# Fitting an antibody to a putative flap endonuclease-1-like nuclease

How can an antibody cover exposed methionine, leucine and tryptophan while satisfying the arginines, threonines and backbone groups beside them? Burying greasy surface is usually favorable, but polar groups stripped of water need new partners. This site, on a putative flap endonuclease-1-like 5' DNA nuclease from Xanthomonadaceae, poses both problems.

Target sequence, possibly one domain of the protein: MPFATHERERLLAAHGVGPTVIARLEQIGYHTFADLAQATPADINAQIAAMLGTTCWRNSPQARTAIANAIAVAQAQSPNTSSKKSSIIR

Starting antibody Fv: VH: EVQLVQSGAEVKKPGASVKVSCKASGYTSTSSMTHWVRQAPGQGLEWIGYINTINGHTTYRRKFQGRVTMTADTSTSTVYMELSSLRSEDTAVYYCARVYITDDDDFYVYWGQGTLVTVSS VL: DVQVTQSPSSLSASVGDRVTITCRSSQSVKDFFGVHFLSWYLHKPGKAPQLLIYEASKLSSGVPDRFSGSGSGTDFTLTISSLQPEDFATYYCQQLDYLSTTFGQGTKVEIK

Here is the predicted structure of the unmutated complex.
């Protein structure tokens, strides 16, 4: 249940997002941009901290930055529009 | 205070299944992970797996893959663990546990009282 | 998988003694913060396990300060500075890695 190859490549390009951050997202059950784009950084960091049994993840500026950037990548790649819904209206 | 209350003891025959429940009361919304751990007579603690109650994601120890299923009912704050194809070695006390981290970074693990499952002919 | 071995398997001690229990993992497992996910639990028959120490050395809330944890890499220690009658129990270390969590086999502490 990993991210698709193209999604993983986009994530790895983001600042602070490496293989460990991606693995944590997959371990708590996020493995598509559609799911990740709907999450907040605080909720994701709380889930990871609970999975790991640590206070350190939630309080890490590095983890907060990495998760915020991963979500932003997913949001940029998951527009909420259908292809033909917009007719020109003045 | 968070309390985890588990379902009562069960006696099963080999080959049957058992489903143990774990209900949280006094719970805040900050904990998402429920772990299951068992202890067979004369043995140590053995981790079975966890469920993320926010999205239903599960991770199971390899030896239980294919025999264990964890589910959650968020409307009742209840998590279930079902173990199938039971054998005498599955006789154990089964515990649920939840990790809780306060806003002040206090770290707690809350445990259910345990559920004895006995598998006998 | 990380393998976790405790020693000793059991010990007997008197009230007031200093007790040391060790836990060794087969490989060093850290998060990317350099933190060891190693916990110590106390377990008495008929009761749920009780967390004593998390992150190798942090005392869980409400646990008496006679308990302490130390160590790094693959070698970890739980110390009880002055054993009390209520400390009769089996103690477990628990190592979390990326894929799973593993308990040690336990150390039974008996009071003379």
């Amino acid at each position: 249940m990993p991210f698709a190859t193209h999604e993983r490549e986009r994530l790895l390009a983001a600042h602070g997002v490496g293989p460990t951050v991606i693995a944590r997202l997959e371990q708590i059950g996020y493995h598509t941009f559609a799911d990740l784009a709907q999450a907040t950084p605080a909720d994701i960091n709380a889930q990871i901290a609970a999975m790991l049994g640590t206070t350190c993840w939630r309080n890490s500026p590095q983890a907060r930055t990495a998760i915020a950037n991963a979500i932003a990548v997913a949001q940029a790649q998951s527009p909420n529009t259908s292809s033909k819904k917009s007719s020109i209206i003045r | 205070e968070v309390q985890l209350v588990q379902s009562g003891a069960e006696v099963k025959k080999p080959g049957a299944s058992v489903k143990v429940s774990c209900k949280a009361s006094g719970y805040t919304s900050t904990s998402s992970m429920t772990h299951w751990v068992r202890q067979a007579p004369g043995q140590g603690l053995e981790w079975i797996g966890y469920i993320n109650t926010i999205n239903g994601h599960t991770t199971y120890r390899r030896k239980f893959q294919g025999r264990v299923t964890m589910t959650a009912d968020t409307s009742t704050s209840t998590v279930y663990m079902e173990l199938s194809s039971l054998r005498s070695e599955d006789t154990a006390v089964y515990y649920c546990a939840r990790v809780y981290i306060t806003d002040d970074d206090d770290f707690y693990v809350y445990w259910g009282q345990g559920t004895l499952v006995t598998v006998s002919s | 998988d990380v393998q976790v071995t405790q020693s000793p398997s059991s010990l007997s001690a008197s009230v007031g003694d200093r007790v040391t229990i060790t836990c060794r993992s087969s490989q060093s497992v850290k998060d990317f913060f350099g933190v060891h996910f190693l916990s110590w639990y106390l377990h008495k028959p008929g009761k749920a396990p009780q967390l004593l120490i998390y992150e190798a050395s942090k005392l869980s809330s409400g646990v008496p300060d006679r308990f302490s944890g130390s160590g790094s890499g693959t070698d970890f220690t739980l110390t009880i500075s002055s054993l009390q009658p209520e400390d009769f129990a089996t103690y477990y270390c628990q190592q979390l890695d990326y894929l799973s969590t593993t308990f040690g086999q336990g150390t039974k502490v008996e009071i003379k």

Every structure and binding effect here comes from computation, not experiment. Antibody residues are labelled heavy or light, and each chain is numbered sequentially rather than by an antibody scheme.

## Round 1: heavy M33I

Heavy M33I shortens a CDR-H1 methionine that rests against target I28, Q47, A50 and M51. Next to the starting design, the variant is predicted to bind about equally well, so methionine stays.

Isoleucine reaches only target A50 and M51. New contacts between heavy N55 and target G29 may compensate.

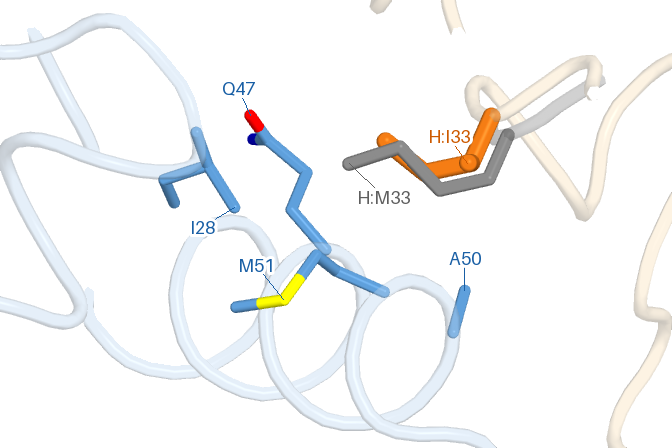
Heavy M33I, with the old side chain gray, the new one orange, and target I28, Q47, A50 and M51 blue. Each close-up shows one of several predicted models, with close polar atoms joined by dashes; the text counts only contacts that most of the models share.

## Round 2: heavy M33L/H57R

Heavy M33L/H57R replaces that methionine and a CDR-H2 histidine, which lies along target Q27 to G29 and hydrogen-bonds to the Q27 backbone. This variant is expected to bind far less tightly and is dropped.

No reliable complex emerges, so contacts cannot explain the loss, and neither edit can be blamed alone.

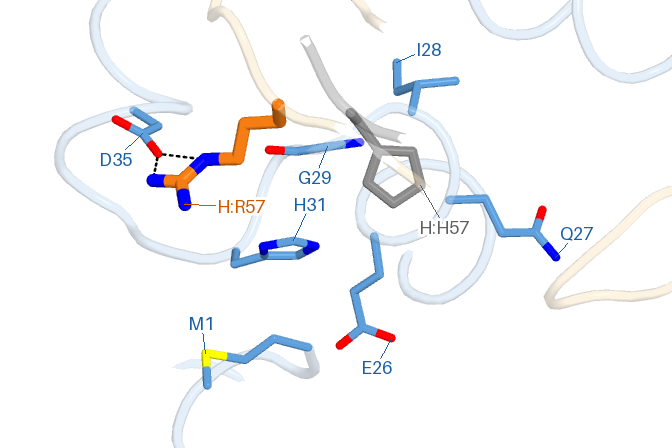
Heavy H57R near target E26, Q27, I28 and G29.

## Round 3: light D31Y/E55Q

Light D31Y/E55Q removes two charges. The CDR-L1 aspartate grazes target R24, while the CDR-L2 glutamate hydrogen-bonds to target T54 and T55. Predicted affinity turns out about unchanged, and neither edit is kept.

Tyrosine finds no lasting partner. Glutamine still bonds to target T54 and the T55 backbone, suggesting that charge is dispensable here.

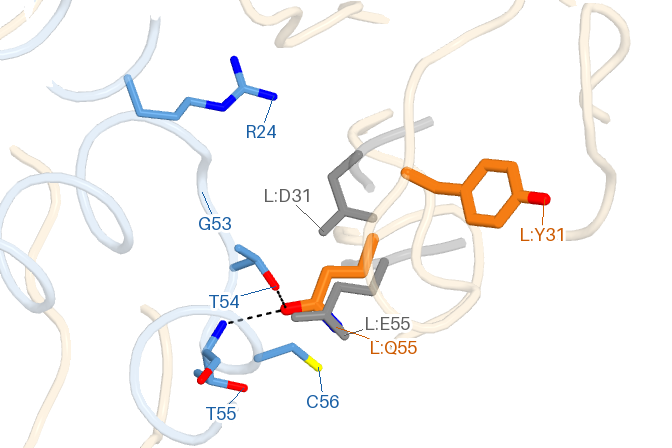
Light D31Y/E55Q with target R24, T54 and T55.

## Round 4: light D31G/F32I

Light D31G/F32I changes the same aspartate and its neighbor, which leans on target T20 and W57. Compared with the best design so far, modelled binding is similar, and the pair is set aside.

Glycine makes no stable contact, but isoleucine covers both of phenylalanine's partners, so a ring seems unnecessary.

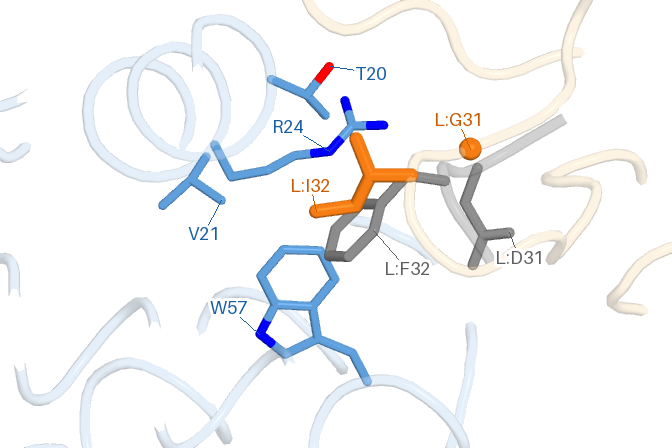
Light D31G/F32I beside target T20, R24 and W57.

## Round 5: heavy H35V and light F37H

Heavy H35V alters a CDR-H1 residue that brushes target A50. Light F37H alters a CDR-L1 ring against target L52 and T54. The variant is predicted to bind about as tightly and is not adopted.

Valine has no steady partner. Histidine preserves the ring's contacts and bonds to the target L52 backbone, perhaps offsetting a lost bond between light E55 and target T55.

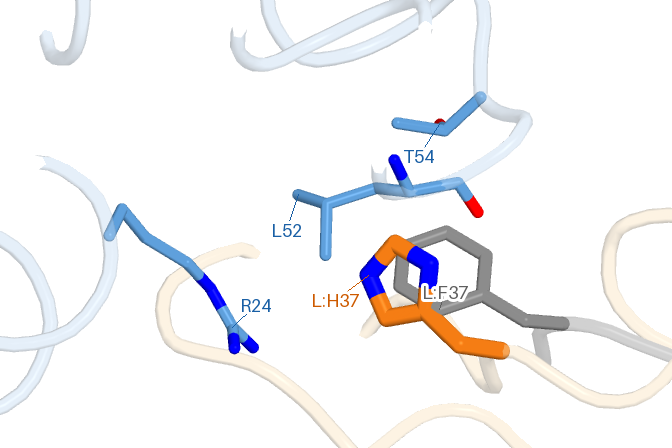
Light F37H with target R24, L52 and T54.

## Round 6: light F32W/E55M

Light F32W/E55M enlarges the ring on target T20 and W57 and replaces the glutamate bonded to target T54 and T55. Computed affinity comes out level, so both originals remain.

Tryptophan touches target T20, V21 and Q62 but leaves W57. Methionine gives up the hydrogen bonds and lies against target T54 and C56, where packing may make up the difference.

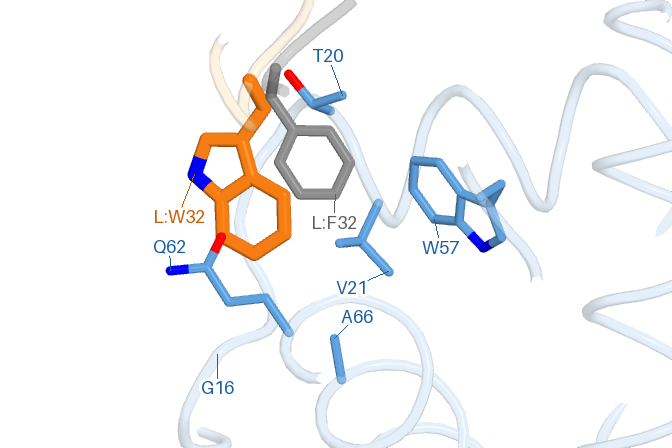
Light F32W among target T20, V21, W57 and Q62.

## Round 7: heavy M33V

Heavy M33V trims the side chain spanning target I28, Q47, A50 and M51. Beside the best design so far, the variant binds comparably in the prediction and is not kept.

Valine touches only target A50. Bonds gained elsewhere, from heavy N55 to target G29 and light D31 to target W57, may balance the lost packing.

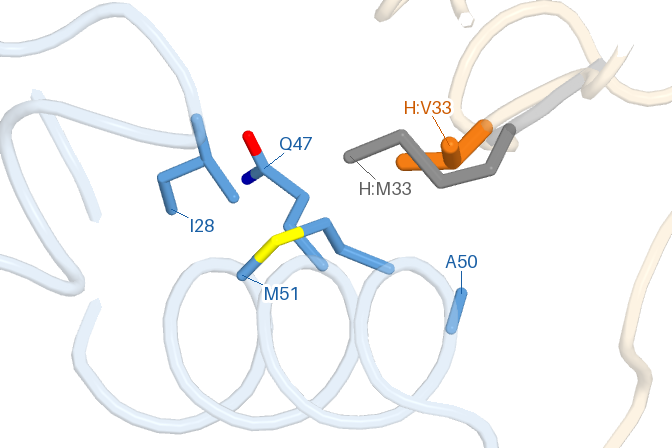
Heavy M33V facing target I28, Q47, A50 and M51.

## Round 8: heavy D105E

Heavy D105E lengthens a CDR-H3 acid that touches target T55, forms a salt bridge with R58 and hydrogen-bonds to N59. The variant is expected to hold the target about as tightly, and aspartate stays.

Glutamate loses the salt bridge but keeps the other contacts and adds packing on target N59, apparently an even trade.

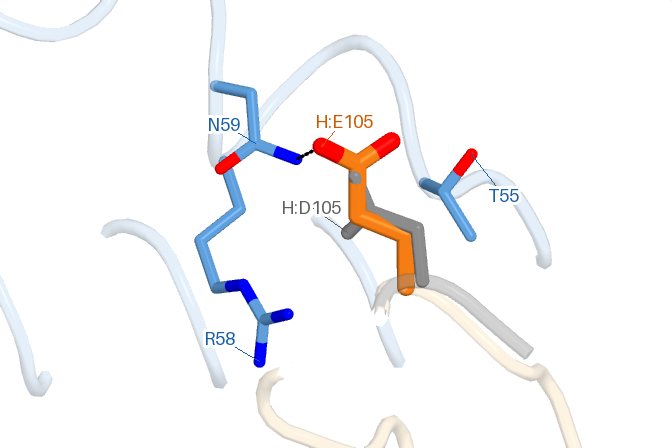
Heavy D105E with target T55, R58 and N59.

## Round 9: light E55L

Light E55L puts leucine in place of the glutamate bonded to target T54 and T55. Predicted affinity turns out lower, and the edit is discarded.

Leucine merely rests on target T54, and light V35 loses target C56. Methionine also lacked the hydrogen bonds in round 6, so leucine's problem may be losing them without compensating packing.

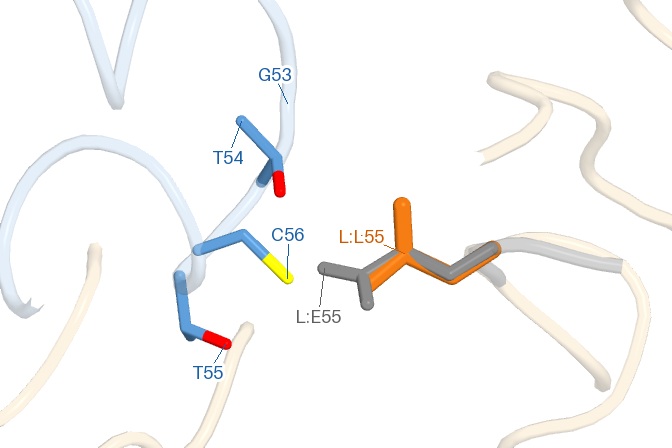
Light E55L beside target G53, T54, T55 and C56.

## Round 10: heavy I101S

Heavy I101S shrinks a CDR-H3 residue that touches target A49 and R58 and bonds to R58 through its own backbone. Next to the best design so far, the variant is predicted to bind better, and the edit is carried forward.

Serine retains that bond and adds one to the target T54 backbone, a plausible source of the gain. Target R58 also switches its salt bridge from heavy D105 to heavy D103 and loses its bond to heavy T102.

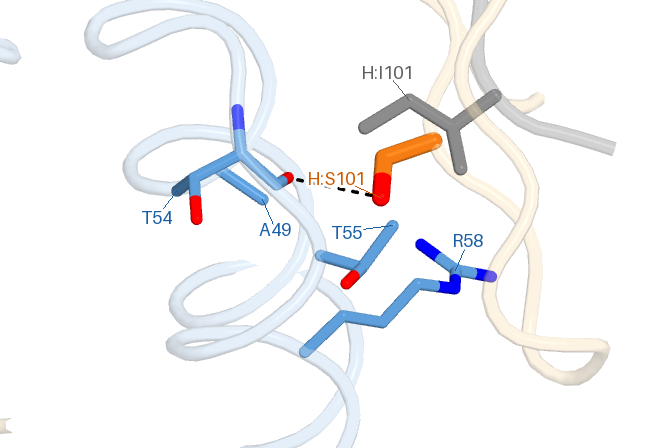
Heavy I101S with target A49, T54, T55 and R58.

## Round 11: light L96T/D97H

Light L96T/D97H changes CDR-L3, where leucine meets target L52 and aspartate has no regular partner. The variant is predicted to bind far more tightly, and both edits join heavy I101S.

Threonine still packs against target L52 and now bonds to its backbone, while histidine bonds to target R24 through both backbone and side chain. Light F37 also reaches target C56 and W57. Adding polar partners while preserving packing probably helps, though neither edit is tested alone.

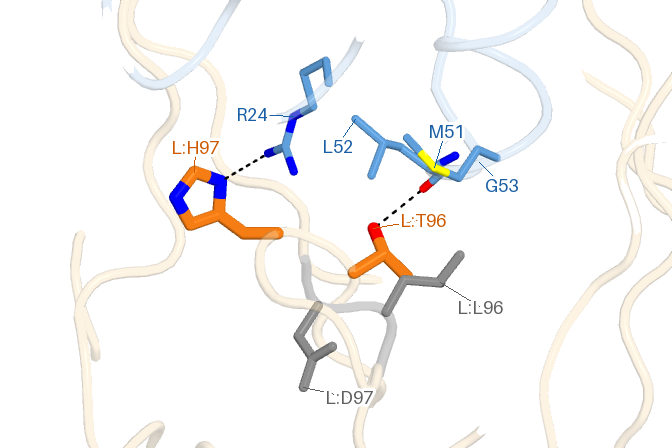
Light L96T/D97H near target R24, M51, L52 and G53.

## Round 12: heavy M33Y and light E55L

Heavy M33Y introduces a ring where methionine meets target I28, Q47, A50 and M51. Light E55L removes a glutamate now bonded to target T54, T55 and C56. Computed affinity falls sharply, and both are rejected.

The modelled complex is too uncertain to interpret. Leucine was already unfavorable alone, and tyrosine might add crowding.

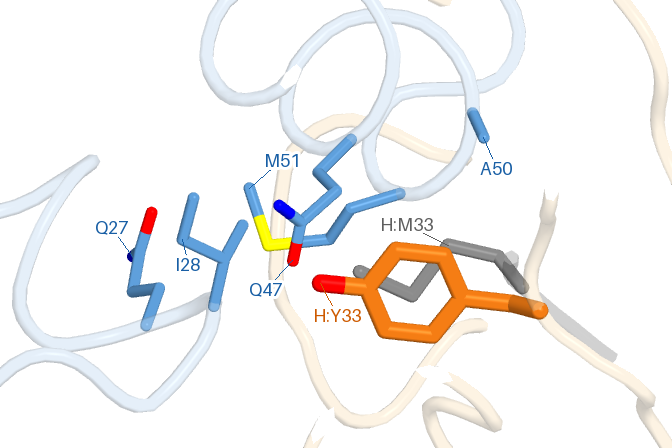
Heavy M33Y with target I28, Q47, A50 and M51.

## Round 13: light F32I/T101M

Light F32I/T101M replaces a ring now touching target T20, V21, W57 and Q62, plus a CDR-L3 threonine without lasting target contact. Against the best design so far, the variant is expected to bind better, and both edits are kept.

Isoleucine retains target T20 and W57, methionine reaches target M51, and heavy H35 gains a bond to the target A50 backbone. The new nonpolar contact may contribute, but credit belongs to the pair.

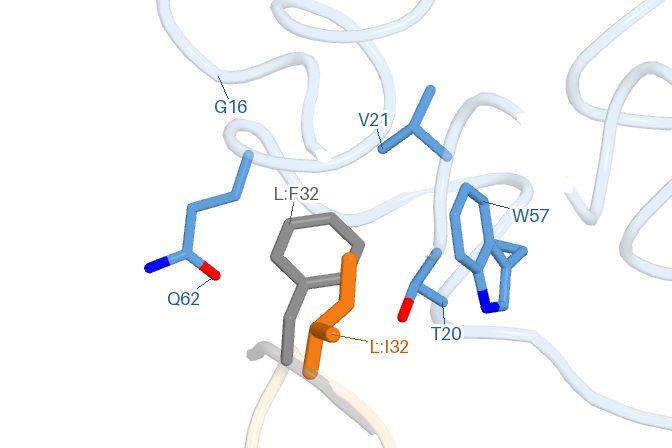
Light F32I among target T20, V21, W57 and Q62.

## Round 14: light T96F

Light T96F replaces the threonine that touches target L52 and bonds to its backbone. The variant is predicted to bind far less tightly, so threonine stays.

Phenylalanine contacts target M51 and L52 but cannot supply that bond, and heavy H35 loses its hold on target A50 and M51. The bulky ring probably disrupts this polar network.

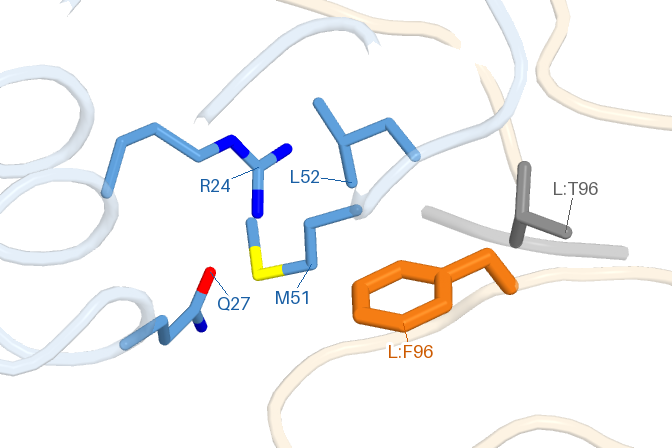
Light T96F beside target R24, Q27, M51 and L52.

## Round 15: heavy N55R and light Y54A

Heavy N55R replaces a CDR-H2 asparagine bonded to the target I28 backbone. Light Y54A removes a framework ring lying on target T55. Modelled affinity ends up about the same, and neither is retained.

Arginine bonds to the target G29 backbone, touches Y30 and forms a salt bridge with D35, while alanine only skims target G53. Gain and loss may cancel.

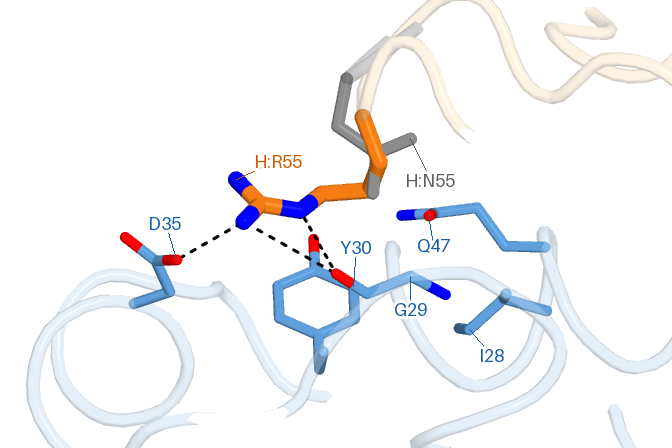
Heavy N55R with target I28, G29, Y30 and D35.

## Round 16: light V35M

Light V35M extends a CDR-L1 side chain resting on target C56. Next to the best design so far, the variant is predicted to bind about equally well, and valine remains.

Methionine touches only the same cysteine, so its length appears to add nothing.

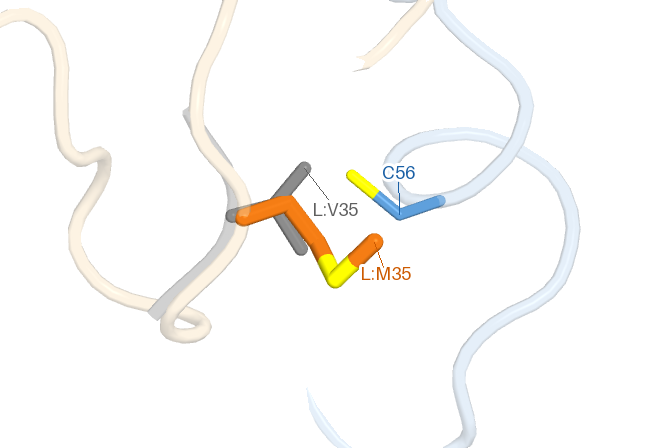
Light V35M beside target C56.

## The resulting design

The overall best comes from round 13. It carries heavy I101S and light F32I/L96T/D97H/T101M, has a confidently modelled interface, and is predicted to bind far better than the start.

Final sequence: VH: EVQLVQSGAEVKKPGASVKVSCKASGYTSTSSMTHWVRQAPGQGLEWIGYINTINGHTTYRRKFQGRVTMTADTSTSTVYMELSSLRSEDTAVYYCARVYSTDDDDFYVYWGQGTLVTVSS VL: DVQVTQSPSSLSASVGDRVTITCRSSQSVKDIFGVHFLSWYLHKPGKAPQLLIYEASKLSSGVPDRFSGSGSGTDFTLTISSLQPEDFATYYCQQTHYLSMTFGQGTKVEIK

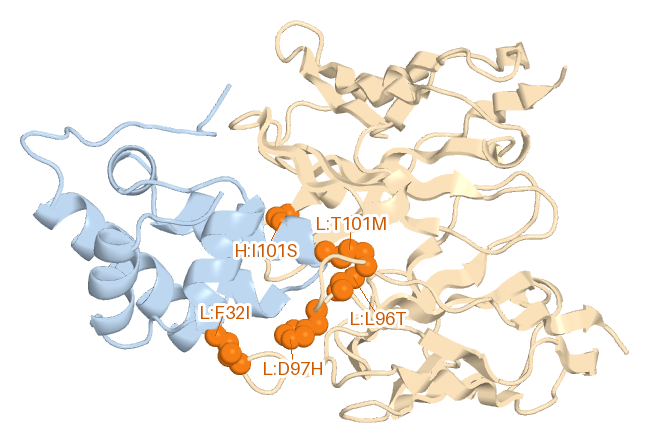
The final complex, with the target pale blue, the antibody pale orange and the changed side chains as orange spheres.

## What this target wants

The predictions favor small hydroxyl side chains facing target backbone: serine at heavy 101 for target T54, and threonine at light 96 for target L52. Within paired edits, they also favor histidine at light 97 for target R24 and methionine at light 101 for target M51.

Around these, heavy H35, Y50, N52, N55 and H57 bond to target backbone, and heavy D103 pairs with target R58. Heavy F107 and light F33 and F37 supply aromatic cover across target L52 to W57. Light 32 accepts several nonpolar shapes, and heavy 33 tolerates isoleucine or valine. Light 55 suits glutamate, with glutamine or methionine tolerated in paired edits.

The predictions disfavor phenylalanine at light 96, leucine at light 55 (especially alongside heavy M33Y), and the heavy M33L/H57R pair. Overall, they favor satisfying the target's backbone while keeping its nonpolar surface covered.